Engineer: How does an antibody grip a site where greasy strand residues lie among lysines, an arginine and exposed backbone? The target is a UPAR/Ly6 domain-containing protein from Muroidea, and the binder is an Fv.

Target: MGLGNLPTLLQLSLCRVHALTCFKCARLNSERICEKEESCCKANPGEKCASLLVLEGGKVKFGVQRCANICFNGIVKNGNKTMKMNCCNDKSYCNSL

Starting design: VH: QVQLVQSGAEVKKPGSSVKVSCKASGGTYKDYLVSWVRQAPGQGLEYLGWIIPVFDFPKYNEKFKGRVTITADKSTSTAYMELSSLRSEDTAVYYCARYGFLSTPKDVGSYWGQGTMVTVSS VL: DVVMTQSPLSLPVTLGQPASISCRSSQSLVDSNGDAYLYWFQQRPGQSPRRLIYKVSNRDSGVPDRFSGSGSGTDFTLKISRVEAEDVGVYYCMQFSHEPMTFGQGTKLEIK

Predicted complex (target, then binder):
Amino acid sequence: MGLGNLPTLLQLSLCRVHALTCFKCARLNSERICEKEESCCKANPGEKCASLLVLEGGKVKFGVQRCANICFNGIVKNGNKTMKMNCCNDKSYCNSL
Amino acid sequence: QVQLVQSGAEVKKPGSSVKVSCKASGGTYKDYLVSWVRQAPGQGLEYLGWIIPVFDFPKYNEKFKGRVTITADKSTSTAYMELSSLRSEDTAVYYCARYGFLSTPKDVGSYWGQGTMVTVSS
Amino acid sequence: DVVMTQSPLSLPVTLGQPASISCRSSQSLVDSNGDAYLYWFQQRPGQSPRRLIYKVSNRDSGVPDRFSGSGSGTDFTLKISRVEAEDVGVYYCMQFSHEPMTFGQGTKLEIK
């Protein structure tokens, strides 16, 4: 991709910006298999693809995947409980677990 | 419309504990975060901790060194904050606040309880 | 802990004039996805706090459009384009980007 082609490629990329689509799962089990409401969601403007795992004693208890406006990346710990959250908007379905 | 109603004012002696409730009514059940914030007379706001009730996941401000416990009962839509080993400087209005977490803009709101005055005096 | 510093702490304003409140954080509030979890609250005299702005610039439902938020990194601003009598109160910024959540000291807005 040369500079002479950048406006065309960028123009096509901007014109083809698709609505962000994310995995949606109301409950992932300890094996990270979706047990409830497996689907996808179209993220509204300002939303990201979110995934969250809750661990206890270092073992996954459950997880959630969805479109979300308010989420953050990181790990939050309280005693033997851990919440790992990942939020992304760089590509559709980036919230895999 | 969600409304948060807190338990009534309390007068406590130093060294005792207080447990404040925060009941949500109205609105649709959603993933949400409930935070607890206090305000000493004439002072600003200070964060105590939060809980995400559907995940049963609390997190506390370390400055309270384990004096705070936050729980929730999803069946009654009620969150609780307990502060132990009370001191006179814990005299404050205690607020619960609820807002969306892992949510869409339509579900994002900030709902505050009316506040619960806790007075710690000997 | 992330320190949130507000300026000014006292803000007397003439009715109908603009007001601006600055909030500075001791660390960047921007996450790896470009979001900053910076909030603005209003506390009218004798009332509970009320959230005005979430994620830097988004107004909550029912918040008048004369309120706007802006900023990035460590520097954030709440603006009121035309101050009205009901705007009297204390304004707080709060960050949720880093544990623990921390508030600014508050800015008391008064009508001159």
């Amino acid at each position: 991709m040369g500079l002479g082609n950048l406006p065309t490629l960028l123009q096509l990329s901007l014109c083809r910006v698709h609505a962000l689509t994310c995995f949606k799962c109301a409950r992932l089990n300890s094996e990270r298999i979706c047990e409830k409401e497996e689907s996808c969601c179209k993220a509204n403007p300002g939303e990201k693809c979110a995934s969250l795992l809750v661990l206890e004693g270092g073992k996954v208890k459950f997880g959630v995947q969805r479109c979300a406006n308010i989420c953050f990346n990181g790990i939050v710990k309280n005693g033997n409980k851990t919440m790992k959250m990942n939020c992304c908007n760089d590509k559709s379905y980036c919230n895999s677990l | 419309q969600v409304q948060l109603v807190q338990s009534g004012a309390e007068v406590k002696k130093p060294g005792s504990s207080v447990k404040v409730s925060c009941k949500a009514s109205g609105g649709t059940y959603k993933d949400y975060l409930v935070s607890w914030v206090r305000q000493a007379p004439g002072q600003g706001l200070e964060y105590l901790g939060w809980i995400i009730p559907v995940f049963d996941f609390p997190k506390y401000n370390e400055k309270f060194k384990g004096r705070v416990t936050i729980t929730a009962d999803k069946s009654t839509s009620t969150a609780y904050m307990e502060l132990s080993s009370l001191r006179s400087e814990d005299t404050a209005v205690y607020y619960c606040a609820r807002y969306g977490f892992l949510s869409t803009p339509k579900d994002v709101g900030s709902y505050w309880g009316q506040g619960t005055m806790v007075t710690v005096s000997s | 802990d992330v320190v949130m510093t507000q300026s000014p702490l006292s803000l007397p304003v003439t009715l109908g004039q603009p007001a601006s409140i600055s909030c500075r954080s001791s660390q960047s509030l921007v996450d790896s996805n470009g979001d900053a979890y910076l909030y603005w609250f209003q506390q009218r005299p004798g009332q509970s706090p009320r959230r005005l702005i979430y994620k830097v610039s988004n107004r909550d439902s029912g918040v008048p459009d004369r309120f706007s938020g802006s900023g990035s990194g460590t520097d954030f601003t709440l603006k009121i384009s035309r101050v009205e009598a009901e705007d009297v109160g204390v304004y707080y910024c709060m960050q949720f980007s880093h544990e623990p959540m921390t508030f600014g000291q508050g800015t008391k807005l008064e009508i001159k």

Analyst: Every structure and change in binding here is predicted, not measured. Numbering runs sequentially along each chain rather than by an antibody scheme. Binder residues carry VH or VL, and all others are the target's.

Engineer: VH Pro58 hydrogen-bonds through its backbone to the target's Asn78. Is the VH p.Pro58Glu variant predicted to bind worse?

Analyst: No, better, and it becomes the working design. Glutamate keeps the backbone bond, adds another hydrogen bond to Asn78 and forms a salt bridge with Lys81. Its carboxylate probably satisfies polar partners that proline's ring cannot.

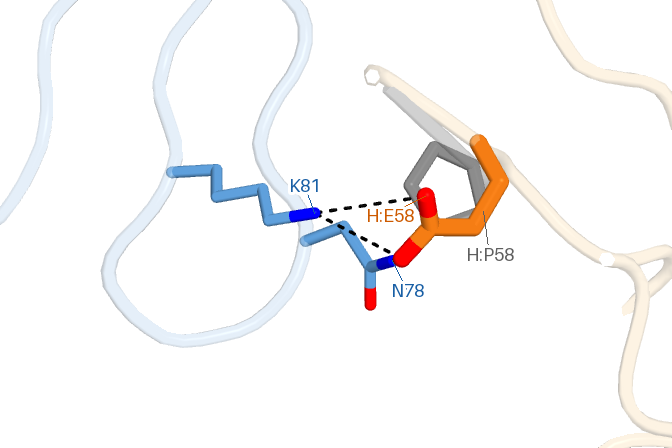
VH p.Pro58Glu beside Asn78 and Lys81, with the old side chain gray, the new one orange and target residues blue. Only one of the repeated predictions is pictured each time, with dashes for its possible hydrogen bonds; the text goes by what most predictions agree on, which may be fewer bonds.

Engineer: VH Phe57 lies against Val76, Lys77, Lys81, Thr82 and Met83, while VH Asp107 has no stable contact. If I drop VH p.Phe57Trp with VH p.Asp107Glu, do I miss a better binder?

Analyst: No, drop it; predicted binding falls sharply. No reliable bound arrangement emerges. The larger indole may not fit, but this trial cannot separate the mutations.

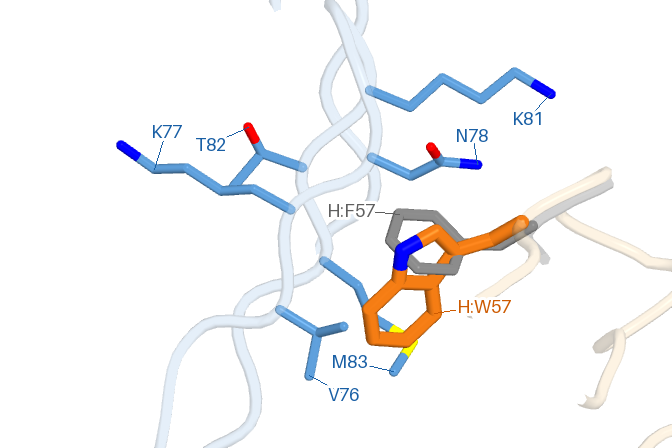
VH p.Phe57Trp, overlaid on the earlier pose, near Val76, Lys81 and Met83.

Engineer: VL Asp35 forms a salt bridge with Lys48. Is predicted binding worse after VL p.Asp35Phe than for the working design?

Analyst: Yes, worse, so aspartate stays. The ring rests against Lys48 and Asn89, which apparently does not repay the lost charge pairing.

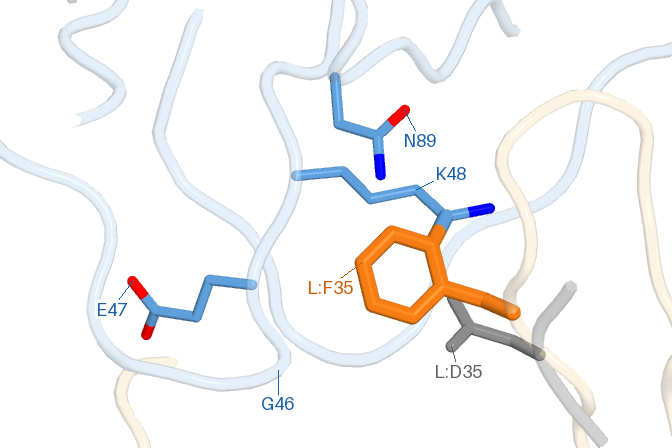
VL p.Asp35Phe near Glu47, Lys48 and Asn89.

Engineer: VH Phe57 covers the patch around Val76 and Met83, and VH Ser103 bonds backbone to backbone with Asn69. If we introduce VH p.Phe57Ile and VH p.Ser103Tyr, should we expect improvement?

Analyst: No, expect a steep decline, with no dependable placement on the target. Isoleucine may cover the patch poorly, or tyrosine may crowd the backbone pairing. Neither is kept.

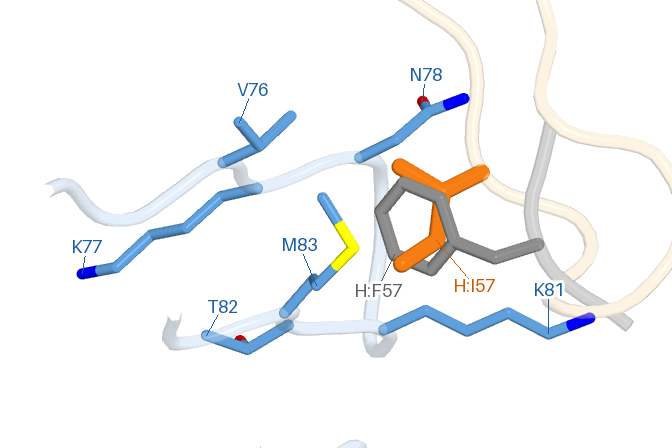
VH p.Phe57Ile near Val76, Lys81 and Met83.

Engineer: VH Asp31 pairs with Arg66. VH Leu102 touches Leu52, Arg66, Ala68, Cys71 and Met85, and its backbone bonds to Arg66 and Ile70. Is VH p.Asp31Ile with VH p.Leu102Lys expected to bind worse?

Analyst: Yes, far worse, and both are discarded. The complex is too uncertain to read contacts from. Putting a positive charge in a greasy spot beside arginine could be costly, as could losing the salt bridge.

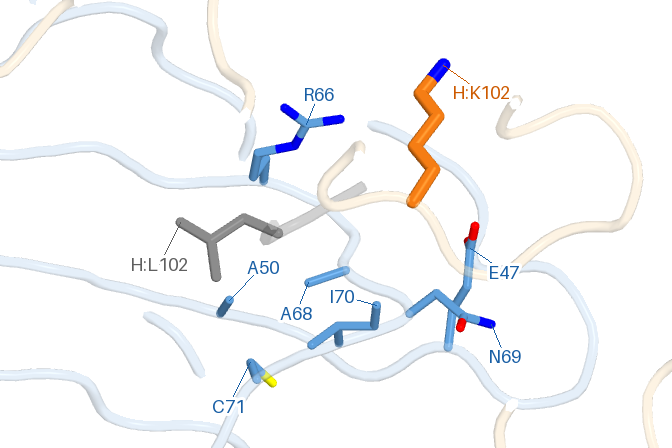
VH p.Leu102Lys, overlaid on the earlier pose, near Arg66, Ala68 and Ile70.

Engineer: VH Asp31 still pairs with Arg66, and VH Asp107 still lacks a steady partner. Would dropping VH p.Asp31Tyr with VH p.Asp107Glu mean missing a better binder?

Analyst: Yes, predicted binding improves, so both join the working design. VH Tyr31 lies against Val64 and Arg66, while the longer VH Glu107 takes over the salt bridge. The pair plausibly adds packing while keeping the arginine's charge matched, though neither mutation is tested alone.

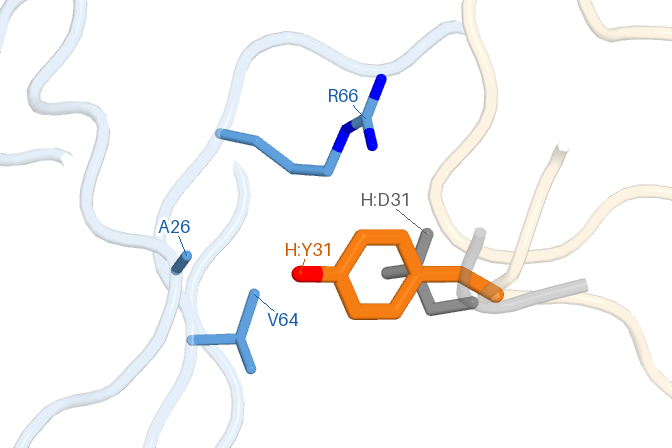
VH p.Asp31Tyr near Ala26, Val64 and Arg66.

Engineer: VH Phe101 sits among Leu52, Phe72 and Met85. Does VH p.Phe101Gly leave a worse predicted binder than the working design?

Analyst: Yes, much worse, so the ring stays. Glycine only grazes Ile70 and Cys71, and VH Leu102 loses its backbone bond to Ile70. Removing the ring likely leaves a hydrophobic gap and loosens CDR-H3.

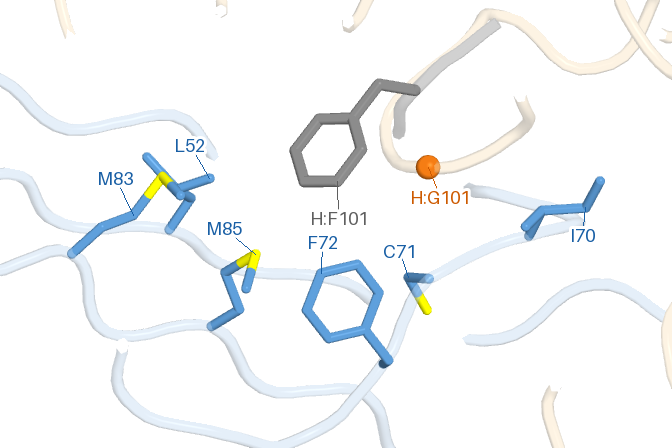
VH p.Phe101Gly near Leu52, Phe72 and Met85.

Engineer: VH Tyr31 contacts Val64 and Arg66. Should we expect VH p.Tyr31Phe to improve binding?

Analyst: No, expect no meaningful change, and tyrosine remains. Phenylalanine keeps the Val64 contact while VH Tyr29 meets Arg66, suggesting that the hydroxyl is dispensable.

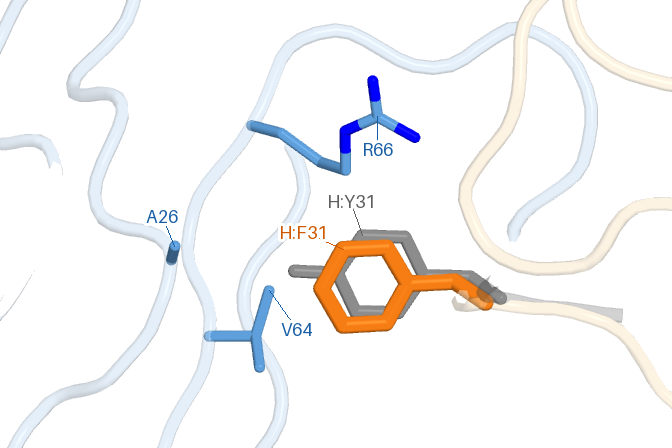
VH p.Tyr31Phe near Ala26, Val64 and Arg66.

Engineer: Neither VH Ser110 nor VL Phe96 consistently touches the target in the working design. Is VH p.Ser110Asp with VL p.Phe96Trp predicted to bind worse?

Analyst: No, about equally, and neither is adopted. The replacements find no lasting contact either, which probably explains the indifference despite small shifts elsewhere.

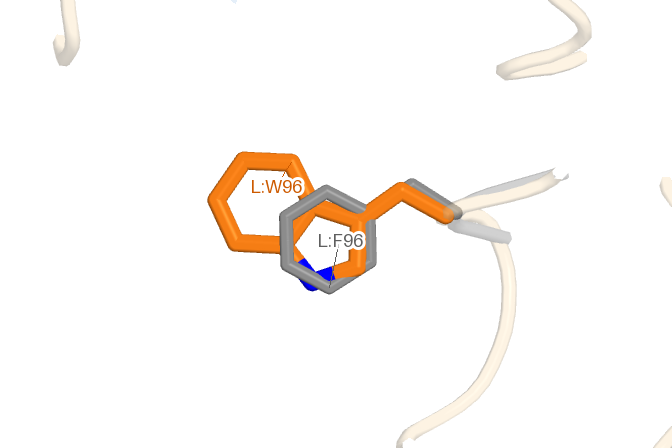
VL p.Phe96Trp, with no target residue close enough to draw.

Engineer: VL Tyr37 leans on Ile70 and Phe72 and hydrogen-bonds to the Cys71 backbone. If I drop VL p.Tyr37Asp, do I miss a better binder?

Analyst: No, predicted binding is about the same, so tyrosine stays. Aspartate retains only the Phe72 contact, and VL Lys55 shifts its hydrogen bond from the backbone of Asn69 to that of Cys71. That may compensate, but the contacts do not fully explain the tolerance.

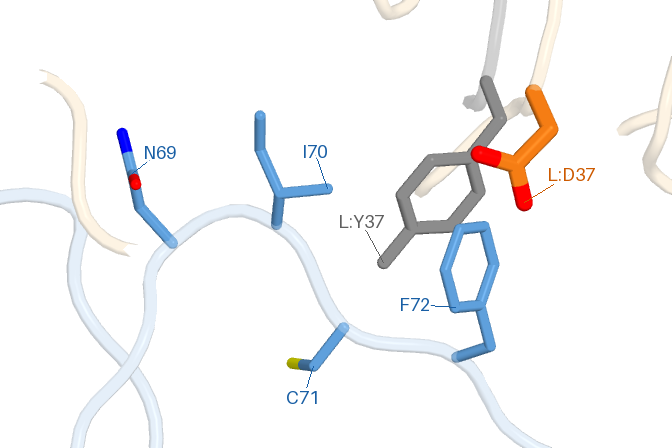
VL p.Tyr37Asp near Ile70, Cys71 and Phe72.

Engineer: VH Phe55 contacts Leu52, Val54, Phe62, Val64 and Met83, and VH Phe101 contacts Leu52, Phe72 and Met85. After VH p.Phe55Met and VH p.Phe101Met, is modelled binding worse than the working design's?

Analyst: Yes, worse, so both rings remain. VH Met55 loses Val64 and Met83, and VH Met101 only brushes the surface. Flexible chains seem to fill these spaces less well than flat rings, although each mutation's share is unknown.

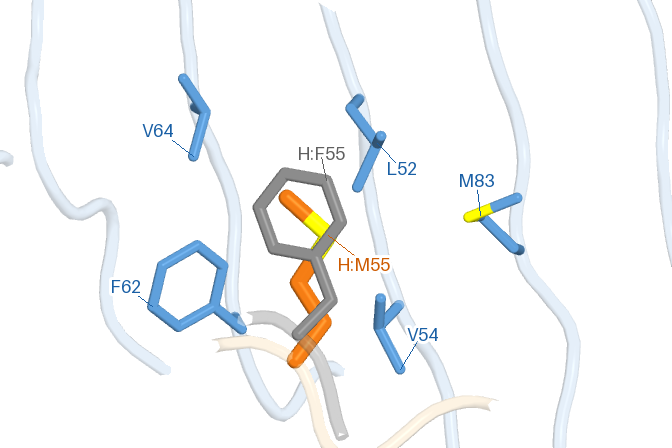
VH p.Phe55Met near Leu52, Phe62 and Val64.

Engineer: VH Ile52 touches Met83, and VH Pro105 touches Glu47 and Asn69. If we introduce VH p.Ile52Asp and VH p.Pro105Gly, should we expect improvement?

Analyst: No, expect a large decline, with no trustworthy bound structure. Burying a carboxylate beside methionine may be costly, and glycine may slacken a loop that proline stiffens. Neither goes forward.

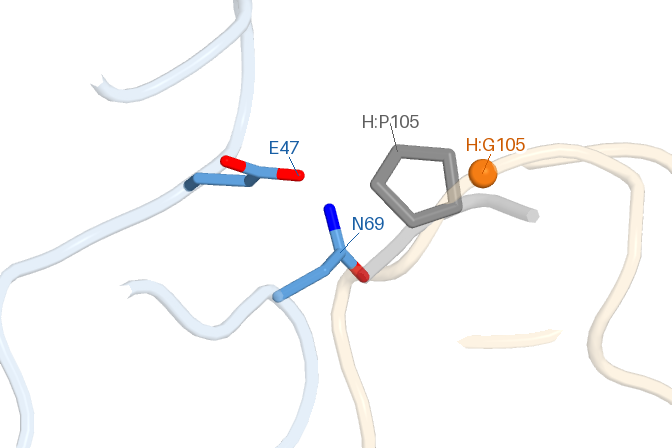
VH p.Pro105Gly, overlaid on the earlier pose, near Glu47 and Asn69.

Engineer: VH Phe57 still covers the patch around Val76 and Met83, and VL Asp35 pairs with Lys48. Is VH p.Phe57Trp with VL p.Asp35Leu predicted to bind worse?

Analyst: Yes, far worse, and both are left behind. The Fv finds no convincing position. Both trials with this tryptophan end that way, suggesting crowding, but the lost salt bridge could also contribute.

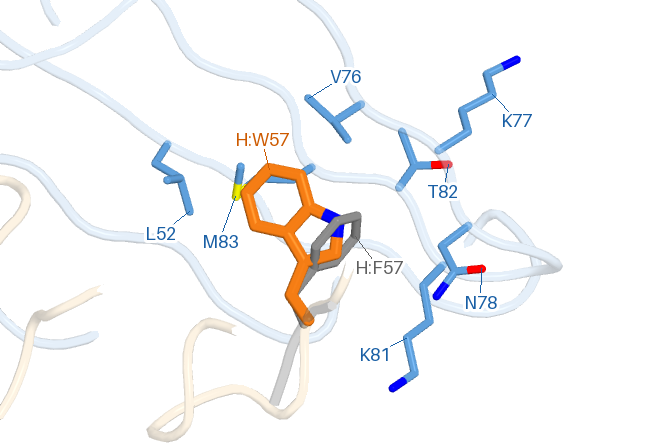
VH p.Phe57Trp, overlaid on the earlier pose, near Leu52, Val76 and Met83.

Engineer: VH Phe55 spans the hydrophobic patch around Phe62. VH Leu102 meets Leu52, Arg66 and Met85, with backbone bonds to Arg66 and Ile70. Would dropping VH p.Phe55Ile with VH p.Leu102Ile cost us a better binder?

Analyst: No, drop it; computed binding declines. VH Ile55 reaches only Val54 and Phe62. VH Ile102 contacts Ala50, Ser51 and Arg66 but lacks those backbone bonds. Branching next to the backbone may suit one or both positions poorly, even with hydrophobicity preserved.

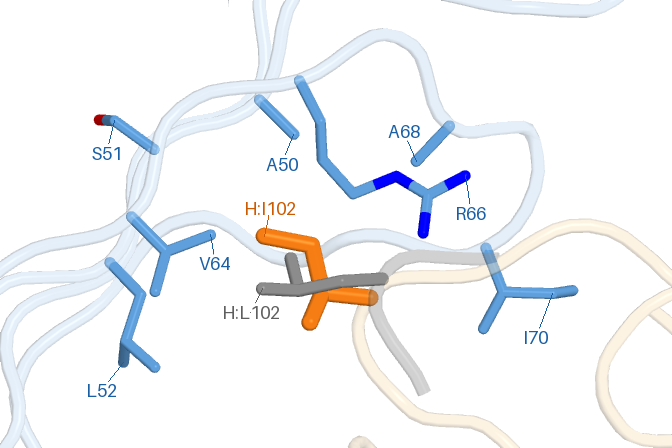
VH p.Leu102Ile near Ala50, Ser51, Arg66 and Ile70.

Engineer: VH Tyr29 only skims Arg66, and VH Ser103 pairs its backbone with those of Asn69 and Ile70. After VH p.Tyr29Asp and VH p.Ser103Ala, is predicted binding worse than the working design's?

Analyst: No, better, and both are kept. Alanine preserves the backbone bonds and settles against Ile70, as does VH Val108, while VH Asp29 has no stable contact. A small nonpolar group plausibly suits Ile70, but the gain belongs to the pair.

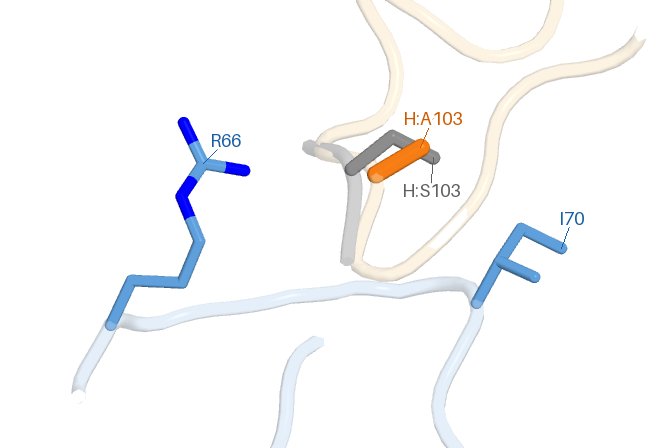
VH p.Ser103Ala near Arg66 and Ile70.

Engineer: Which design is best overall?

Analyst: The one carrying p.Tyr29Asp, p.Asp31Tyr, p.Pro58Glu, p.Ser103Ala and p.Asp107Glu, all in VH. It is predicted to bind far better than the start, with a confidently modelled interface.

Final design: VH: QVQLVQSGAEVKKPGSSVKVSCKASGGTDKYYLVSWVRQAPGQGLEYLGWIIPVFDFEKYNEKFKGRVTITADKSTSTAYMELSSLRSEDTAVYYCARYGFLATPKEVGSYWGQGTMVTVSS VL: DVVMTQSPLSLPVTLGQPASISCRSSQSLVDSNGDAYLYWFQQRPGQSPRRLIYKVSNRDSGVPDRFSGSGSGTDFTLKISRVEAEDVGVYYCMQFSHEPMTFGQGTKLEIK

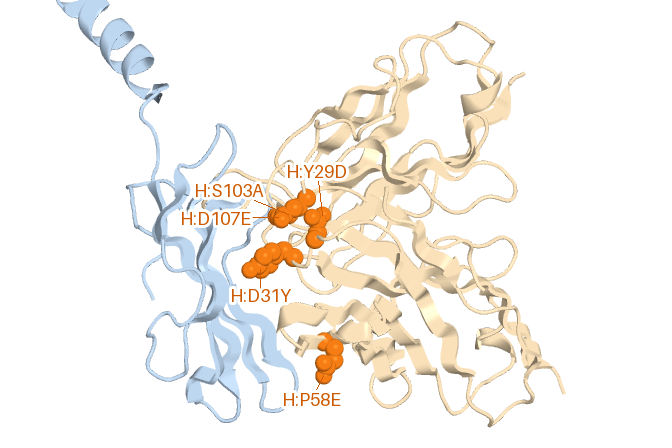
The final complex, with the target pale blue, the binder pale orange and side chains that differ from the start as orange spheres.

Engineer: What does this target want from a binder?

Analyst: The predictions favor a hydrophobic core of VH Phe55, VH Phe57, VH Phe101 and VH Leu102 over the target's strands, with VH Ile52 alongside. Of these, only VH Phe101 is tested alone. Around that core they favor acids facing basic residues: VH Glu58 for Lys81, VH Glu107 for Arg66 and VL Asp35 for Lys48. With that arginine paired, either aromatic tried suits VH position 31, and a small residue suits the backbone pairing at VH position 103.

They disfavor removing the VH Phe101 ring or the VL Asp35 charge. Less certainly, because the evidence comes from paired mutations, they disfavor charges in the core, enlarged or reshaped core side chains, bulk at VH position 103 and glycine in place of VH Pro105.